Biochemist: The target is a sigma-70 family RNA polymerase sigma factor from Cytobacillus oceanisediminis, a type of protein that directs the polymerase to promoters. The binder is a nanobody. Residues are numbered sequentially along each chain, not by an antibody scheme.

Target sequence: MESFEQVAAQYEPMIHQIIRSLSIYKNQEEYFQIALIRLWEAWNLFDHTQGKFLTFAYTIVKQKLIDELRKTRMQKNSTCHPE

Starting nanobody: QVQLQESGGGLVQPGGSLRLSCAASGRLFNVIGVSWFRQAPGKEREFVAVALRGGSRTFYADSVQGRFTVSRDDAKNTVYLQMNSLKPEDTAVYYCAITQRLSSTSFYIYWGQGTQVTVSS

A model of the two together, with the target as the first chain:
């Protein structure tokens, strides 16, 4: 009967590894908070009779951070002036 | 010891608005983010909104995107959730949560007591 806080603490190293693997070196705590929320959602969605939670959580947390990075990076200099 | 207290809940008709407040008693430092969650009867507690440390960055659950706005006033240790265009499915107990960075490898989550929001005709 683990609380989410206990689960999140257990998986904090996974979140840091994902952040590092995506070369996120600025606003790391903001991405950490985003990852925590996604981990919460993963924990609530996971059917604990199916496979390992770590693999499930890693996949969807990493994808969430990739999506957030793409939004930030793709919009930064994407001003378009059609002629 | 930090205590969080939500307020502003109540009964409202569909299409109405409410503004929730979450006040912290005690000293808070190194706040990473301030979030709102909700729990409807018979359901798990679900994410609603978060205001991140950087001030202007916010993130919302798909079900409330465009209708709810989260904000924070760090000087007053207060978090707000403006809820517009309310629907019966928004009926739930709303909880605020504050994530605090304790060290490079540890964090803590403070939860409020909850405030009831009921949307019905």
């Amino acid at each position: 009967m683990e609380s989410f806080e206990q689960v999140a603490a257990q998986y904090e190293p996974m979140i840091h590894q994902i952040i590092r693997s995506l070369s996120i070196y600025k606003n790391q705590e903001e991405y950490f908070q985003i990852a925590l929320i996604r981990l919460w959602e993963a924990w609530n969605l996971f059917d604990h009779t199916q496979g390992k939670f770590l693999t499930f959580a890693y996949t969807i947390v990493k994808q969430k951070l990739i999506d957030e990075l793409r939004k930030t990076r793709m919009q930064k200099n994407s001003t378009c002036h059609p002629e | 010891q930090v205590q969080l207290q939500e307020s502003g809940g109540g009964l409202v008709q569909p299409g109405g608005s409410l503004r929730l407040s979450c006040a912290a008693s005690g000293r808070l430092f190194n706040v990473i983010g301030v979030s709102w969650f909700r729990q409807a009867p018979g359901k798990e507690r679900e994410f609603v909104a978060v205001a991140l440390r950087g001030g202007s960055r916010t993130f919302y659950a798909d079900s409330v995107q465009g209708r709810f706005t989260v904000s924070r006033d760090d000087a007053k240790n207060t978090v707000y959730l403006q809820m517009n265009s309310l629907k019966p499915e928004d009926t739930a107990v709303y909880y605020c949560a504050i994530t605090q960075r304790l060290s490079s490898t540890s964090f803590y989550i403070y939860w409020g007591q909850g405030t009831q929001v009921t949307v019905s005709s």

How does the starting design sit?

Structural biologist: Every structure and outcome here is computed from modelled complexes of the two proteins; nothing has been measured. In the model, the nanobody sits on target helices that offer both acidic and greasy side chains. Binder F107, in CDR3, rests against the target's A8, A9, E12, F32 and L36. In CDR2, V50 and L52 cover Q33, I34 and I37. Two binder arginines supply charge: R57 pairs with the target's E30 and E68, and R101 with E12 and E29.

Biochemist: Trial 1 combines L52R in CDR2 with R101N in CDR3. L52 lies against the target's E30, Q33 and I34, and R101 holds those two salt bridges. What happens?

Structural biologist: Computed binding goes down sharply, and the baseline stays as it was. The model gives no dependable pose, so there are no new contacts to read. One mutation puts a charge where a greasy side chain sat and the other removes a charge facing two acids; either could hurt, and the trial can't separate them.

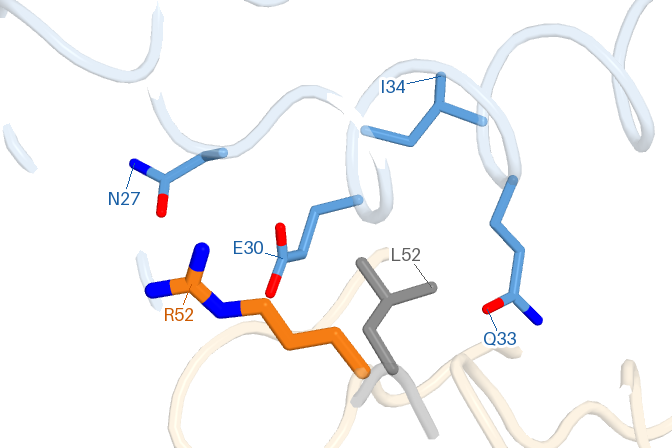
Close-up of L52R, with the old side chain in gray, the new one in orange and target residues N27, E30, Q33 and I34 in blue. Dashes in these pictures mark polar contacts in a single prediction; a bond that most other predictions lack is treated as absent in the text.

Biochemist: Trial 2 is T105N, in CDR3. T105 only grazes the target's E12. Does asparagine matter?

Structural biologist: Computed binding is essentially unchanged, so threonine stays in the baseline. N105 also just grazes E12, which fits the flat result.

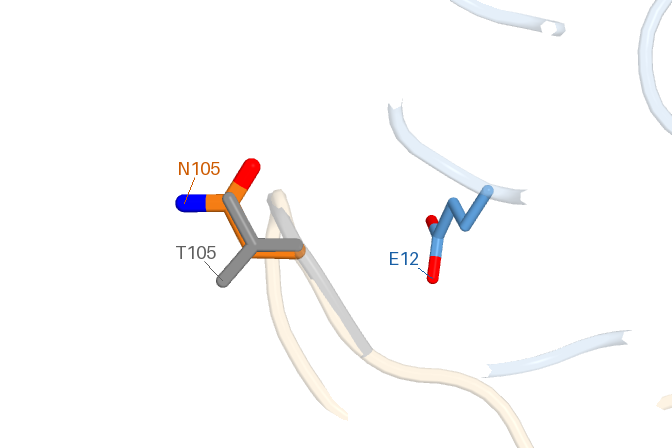
Close-up of T105N near target residue E12.

Biochemist: Trial 3 pairs L52M with T99L. L52 covers the target's E30, Q33 and I34, while T99, in CDR3, hydrogen-bonds to Q33.

Structural biologist: The pair is predicted to strengthen binding, and both mutations join the baseline. M52 keeps all three of L52's contacts. L99 rests against the target's L36 and I37, and its backbone hydrogen-bonds to Q33. Binder R53 also gains a salt bridge with E29, though R45 loses its backbone hydrogen bonds to W40 and N44. The added greasy contact at 99 is a likely contributor, but the trial doesn't divide the credit.

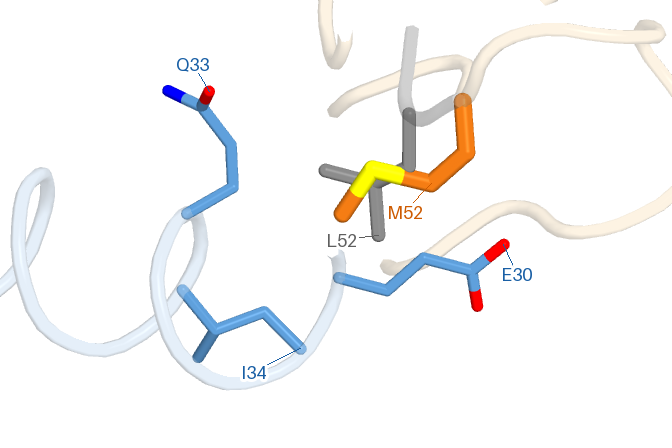
Close-up of L52M with target residues E30, Q33 and I34.

Biochemist: Trial 4 is V50I, in CDR2, where V50 touches the target's I37. Does one more carbon help?

Structural biologist: It makes no real difference to computed binding, and V50 stays. I50 makes only slight contact with Q33 and I37, and the neighbouring M52 loses its contact with Q33. The two side chains are much alike, so a flat result is unsurprising.

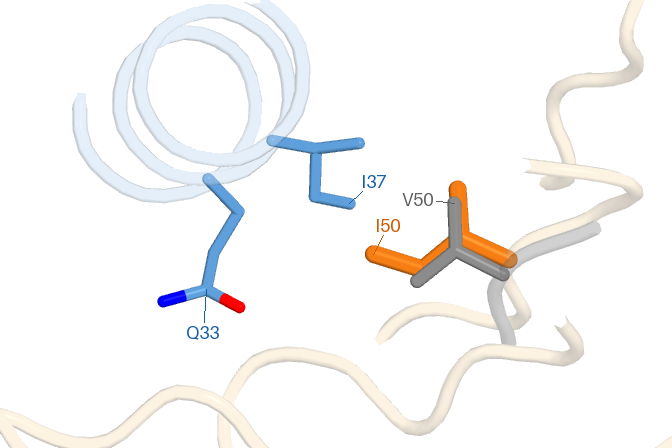
Close-up of V50I with target residues Q33 and I37.

Biochemist: Trial 5 tries T105N again, now on the baseline carrying M52 and L99. Here T105 just brushes the target's A9.

Structural biologist: This time T105N is predicted to strengthen binding, and it is carried forward. The backbone of N105 now hydrogen-bonds to the target's E12. That bond doesn't come from the asparagine side chain, so the contacts only partly explain the gain. The same mutation can evidently score differently once its surroundings change.

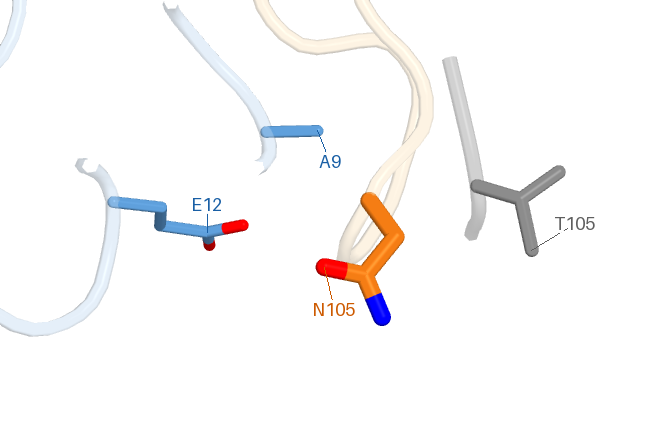
Close-up of T105N with target residues A9 and E12.

Biochemist: Trial 6 is L99V. In the current baseline L99 lies against the target's F4, I37 and W40, with its backbone bonded to Q33. Valine is greasy too.

Structural biologist: Even so, computed binding goes down by a large margin, with no reliable pose, and L99 stays. Valine is smaller, so it probably can't fill the same space among those greasy residues.

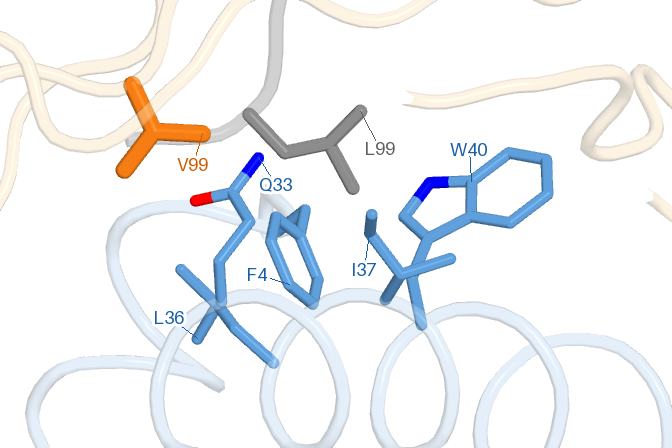
Close-up of L99V with target residues F4, Q33, L36, I37 and W40.

Biochemist: Trial 7 joins F59N, in CDR2, with N105V. F59 rests against the target's I34 and E68, and the backbone of N105 bonds to E12.

Structural biologist: Together they are predicted to weaken binding, so neither is kept. N59 hydrogen-bonds to the target's K64 and E68 but gives up I34. V105 merely skims A9, and the bond to E12 is gone. Either loss could contribute.

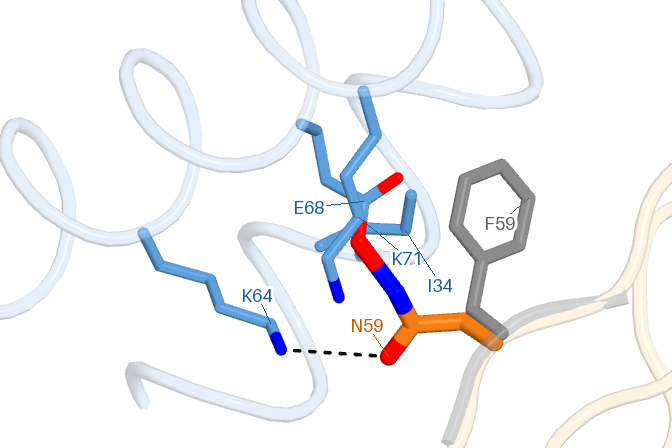
Close-up of F59N with target residues I34, K64, E68 and K71.

Biochemist: Trial 8 makes R53H and R101K. R53, in CDR2, forms a salt bridge with the target's E29; R101 forms one with E12 and lies against F32.

Structural biologist: Computed binding falls steeply, and both arginines remain. Without a trustworthy pose, the contacts can't say why. Lysine keeps the positive charge, whereas histidine is often neutral, so R53H may be the more disruptive half, but this trial doesn't isolate it.

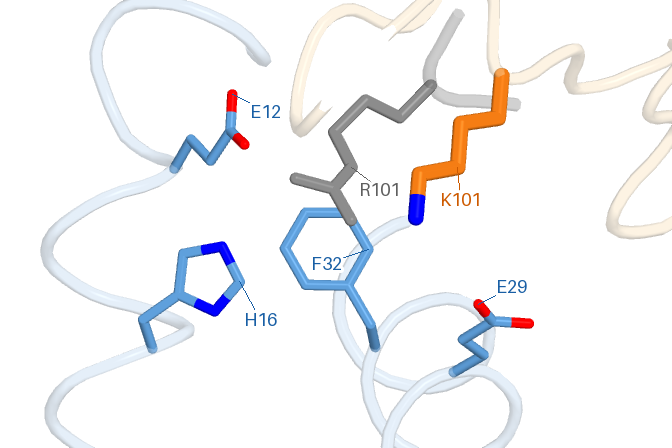
Close-up of R101K with target residues E12, H16, E29 and F32.

Biochemist: Trial 9 is G33Y, in CDR1, with N105I. G33 has little contact with the target's Q33, and N105 has its backbone bond to E12.

Structural biologist: The pair is predicted to weaken binding severely, and the baseline holds. Again the model finds no convincing pose. A large ring where glycine had no side chain may not fit, though N105I could share the blame.

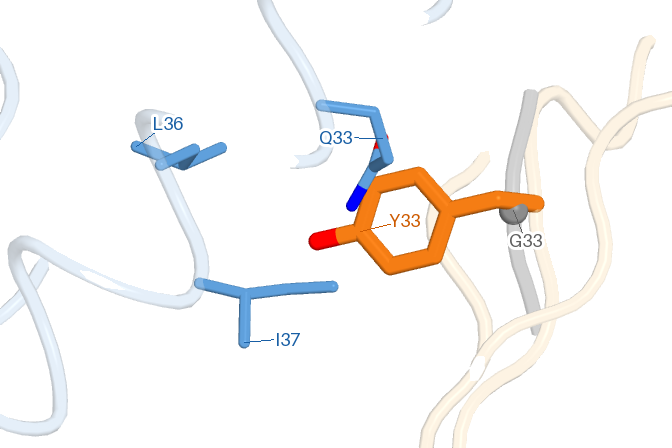
Close-up of G33Y, laid onto the earlier design's pose, with target residues Q33, L36 and I37.

Biochemist: Trial 10 is Y108F, in CDR3. Y108 sits at the edge, scarcely meeting the target's E5. Is its hydroxyl needed?

Structural biologist: Apparently not: computed binding holds level, and Y108 stays in the baseline. F108 has the same faint contact with E5, so little changes at the interface.

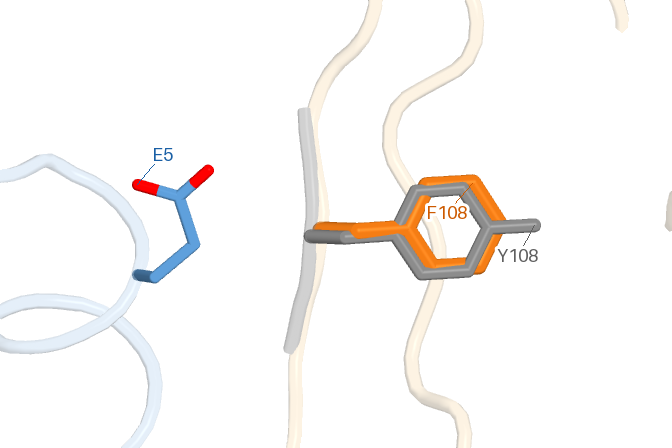
Close-up of Y108F near target residue E5.

Biochemist: Trial 11 is S104H, also in CDR3, where S104 lightly touches the target's E12.

Structural biologist: There is no meaningful change in computed binding, so S104 is retained. H104 does gain a hydrogen bond to E12. N105 and R101 already engage that residue, so another polar contact may add little.

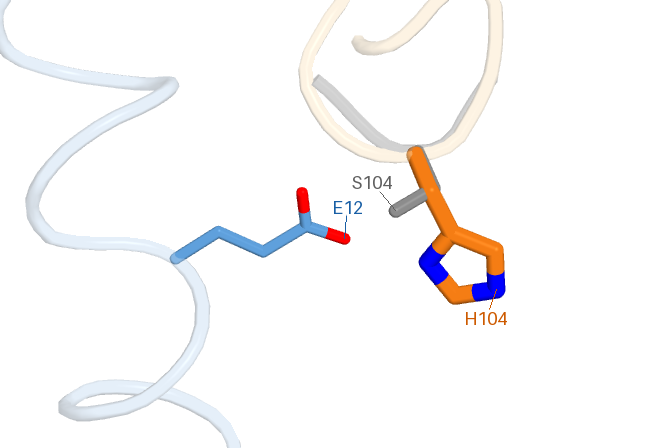
Close-up of S104H near target residue E12.

Biochemist: Trial 12 is L99T, putting the original threonine back among the target's F4, I37 and W40.

Structural biologist: Computed binding drops heavily, and L99 stays. T99 hydrogen-bonds to Q33 but loses all three greasy contacts. Elsewhere, two binder salt bridges disappear: R53 with E29, and D62 with K71. Threonine is smaller and more polar than leucine, which likely suits this greasy spot poorly.

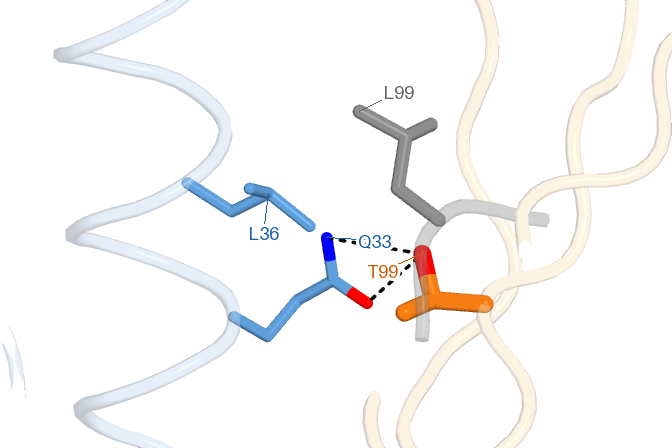
Close-up of L99T, with the old binder laid onto the new pose and target residues L36 and Q33 shown.

Biochemist: Trial 13 combines V31I, in CDR1, with M52F. V31 has no lasting contact with the target; M52 covers E30, Q33 and I34.

Structural biologist: The combination is predicted to weaken binding greatly, and neither mutation is kept. F52 touches the same three residues as M52, but V50 loses I37 and L99 loses F4. The bulkier ring may disturb its neighbours, yet these contacts don't fully explain so large a drop.

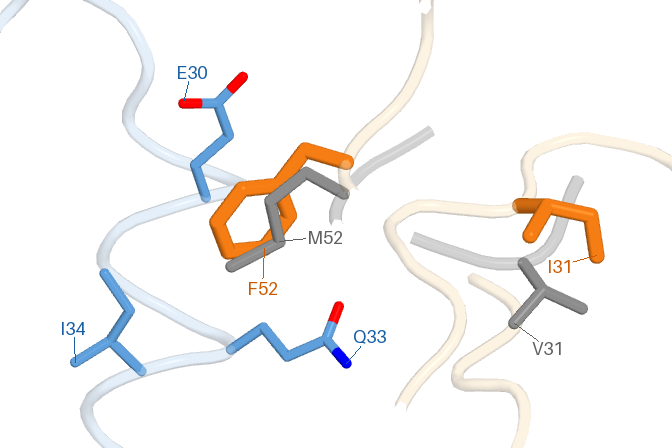
Close-up of M52F and V31I with target residues E30, Q33 and I34.

Biochemist: Trial 14 is R53W, on its own. R53 pairs with the target's E29.

Structural biologist: Computed binding goes down a long way, so R53 stays. No pose is secure enough to show what W53 touches. Tryptophan is bulky and has no positive charge to offer E29, which probably counts against it.

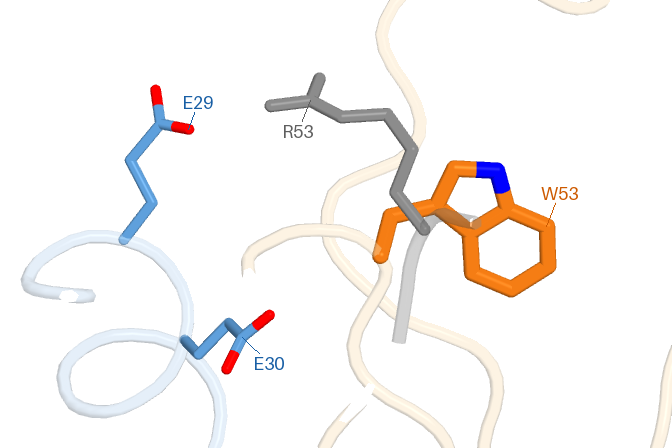
Close-up of R53W, laid onto the earlier design's pose, with target residues E29 and E30.

Biochemist: Trial 15 makes L99T and I109V, both in CDR3. I109 lies against the target's F4 and W40, and its backbone bonds to E5.

Structural biologist: A large predicted loss of binding follows, and the baseline is untouched. The pose is too uncertain to read. L99T is damaging by itself, so this says little about I109V.

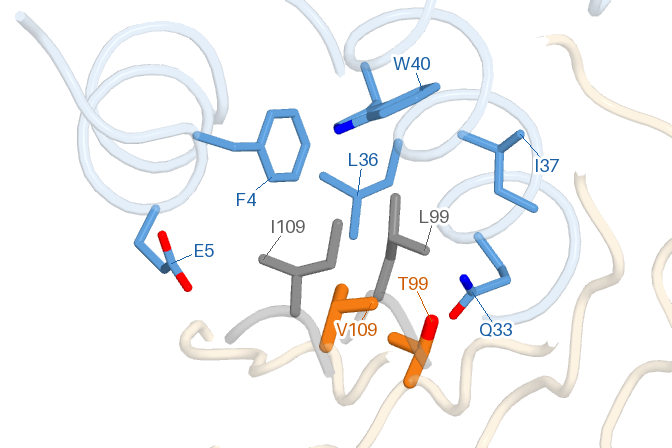
Close-up of L99T and I109V, laid onto the earlier design's pose, with target residues F4, E5, Q33, L36, I37 and W40.

Biochemist: Trial 16 is R57Y with I109Y. R57 forms a salt bridge with the target's E30, and I109 has the contacts just described.

Structural biologist: The pair is predicted to weaken binding drastically; both original residues stay. With no credible pose, the cause remains open. R57Y removes a positive charge facing an acid, a plausible part of the problem, but I109Y changes a greasy contact too.

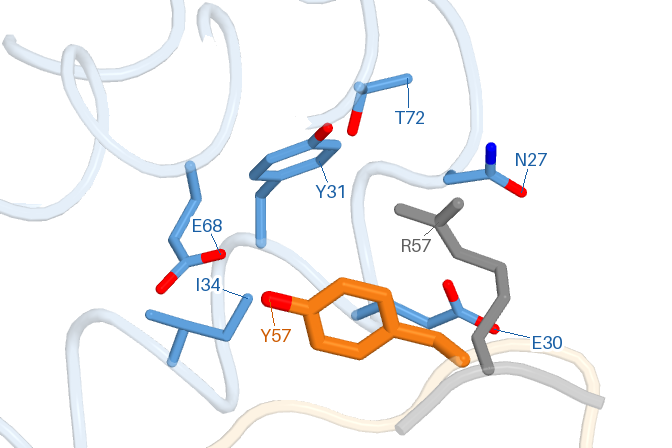
Close-up of R57Y, laid onto the earlier design's pose, with target residues N27, E30, Y31, I34, E68 and T72.

Biochemist: Trial 17 sets L99T beside Y108K. L99 touches F4, I37 and W40 on the target, and Y108 hardly reaches E5. Could a lysine there compensate?

Structural biologist: Not enough: computed binding still goes down, though less severely than with L99T alone, and the baseline stands. K108 forms a salt bridge with the target's E5, while T99 keeps only a hydrogen bond to Q33. The new charge pair may offset part of the lost greasy contact.

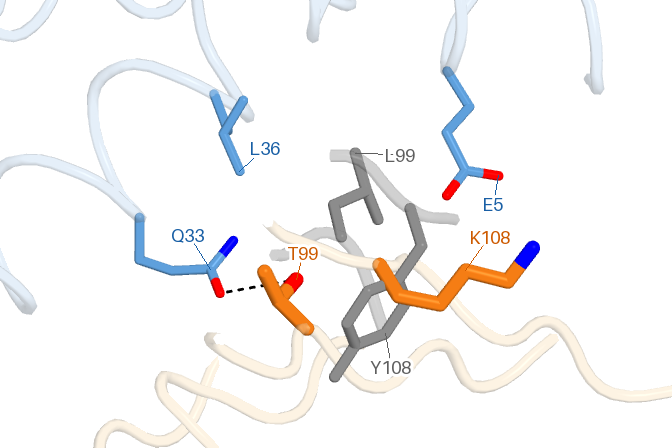
Close-up of L99T and Y108K, with the old binder laid onto the new pose and target residues E5, Q33 and L36 shown.

Biochemist: Trial 18 brings together G33N and F59V. G33 scarcely meets the target's Q33; F59 rests against I34 and E68.

Structural biologist: Computed binding goes up, and both mutations enter the baseline. N33 now contacts and hydrogen-bonds to Q33. V59 keeps I34 but leaves E68, while binder R57 gains a salt bridge with E68. R53 loses its bridge to E29, so the gain comes with a cost. A polar side chain facing polar Q33 makes sense, but the two mutations' shares are unknown.

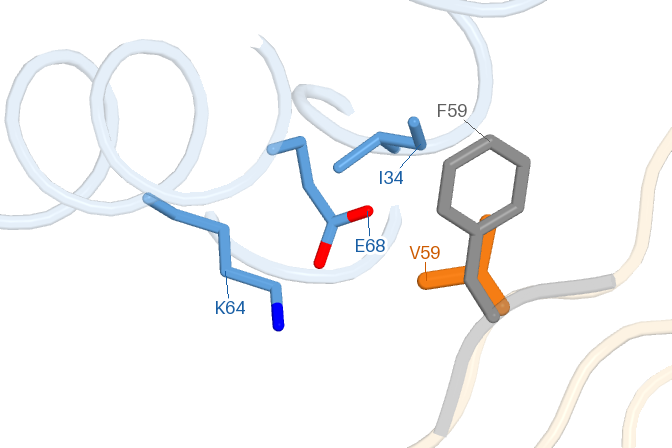
Close-up of F59V with target residues I34, K64 and E68.

Biochemist: Trial 19 is R101K with S104N. R101 now bridges the target's E12 and E29 and lies against F32; S104 just meets E12.

Structural biologist: Computed binding stays about where it was, so neither mutation is adopted. K101 keeps E12 and F32 but loses E29, which R53 picks up again. N104 has no lasting contact, and the backbone bond from N105 to E12 disappears. Lysine preserves the positive charge, which may be why the pair is tolerated.

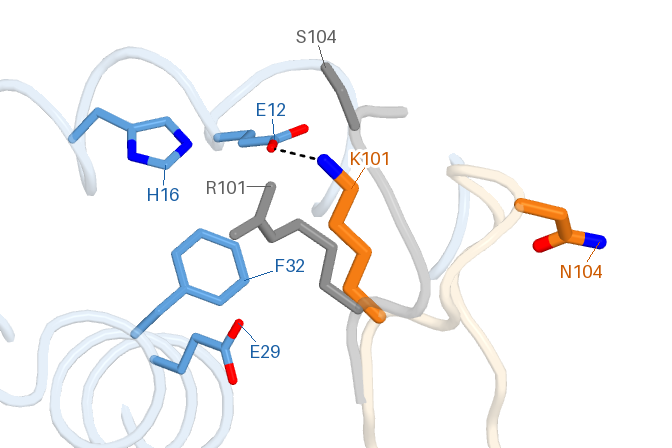
Close-up of R101K and S104N with target residues E12, H16, E29 and F32.

Biochemist: So which design finishes as the overall best?

Structural biologist: The baseline from trial 18, which carries G33N, L52M, F59V, T99L and T105N. Its predicted improvement over the start is large, and its modelled interface is confident.

Final nanobody: QVQLQESGGGLVQPGGSLRLSCAASGRLFNVINVSWFRQAPGKEREFVAVAMRGGSRTVYADSVQGRFTVSRDDAKNTVYLQMNSLKPEDTAVYYCAILQRLSSNSFYIYWGQGTQVTVSS

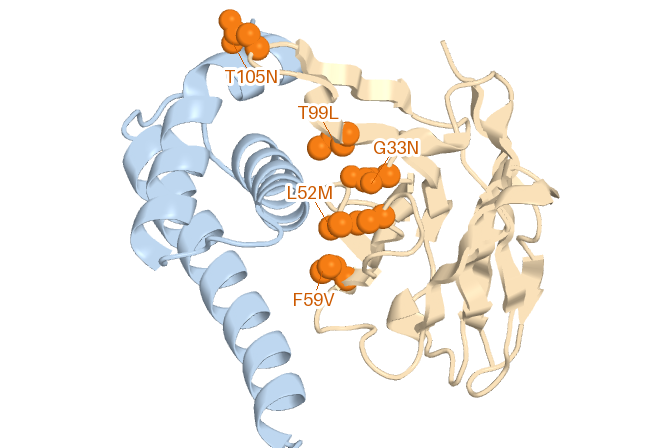
The whole final complex, with the target in pale blue, the binder in pale orange and the side chains that differ from the start as orange spheres.

Biochemist: What does this target want from a binder?

Structural biologist: The predictions favor a greasy centre with positive charge around it. Position 99 gives the clearest lesson: leucine meets the target's F4, L36 and W40, while valine and threonine each cause a large predicted loss on their own. At 52, leucine and methionine both serve; arginine and phenylalanine appear only in losing pairs. F107 covers a broad greasy patch but was never varied.

Biochemist: And the charges?

Structural biologist: Keep arginine at 57, facing E30 and E68, and a positive side chain at 101, facing E12. Lysine at 101 is tolerated in one pair, though it also appears in a losing one. Arginine at 53 is favored over tryptophan, but its bridge to E29 is absent from the final model, so that contact can't be the whole story.

Biochemist: What about the remaining positions?

Structural biologist: Asparagine is favored at 105, though its benefit depends on the surrounding design. Asparagine at 33 and valine at 59 come recommended only as a pair. Positions 50, 104 and 108 tolerate the small changes tried alone, so they offer little leverage. Above all, avoid shrinking or adding polarity at 99, and be wary of bulky rings at 33, 52 and 53; only the one at 53 was tested alone.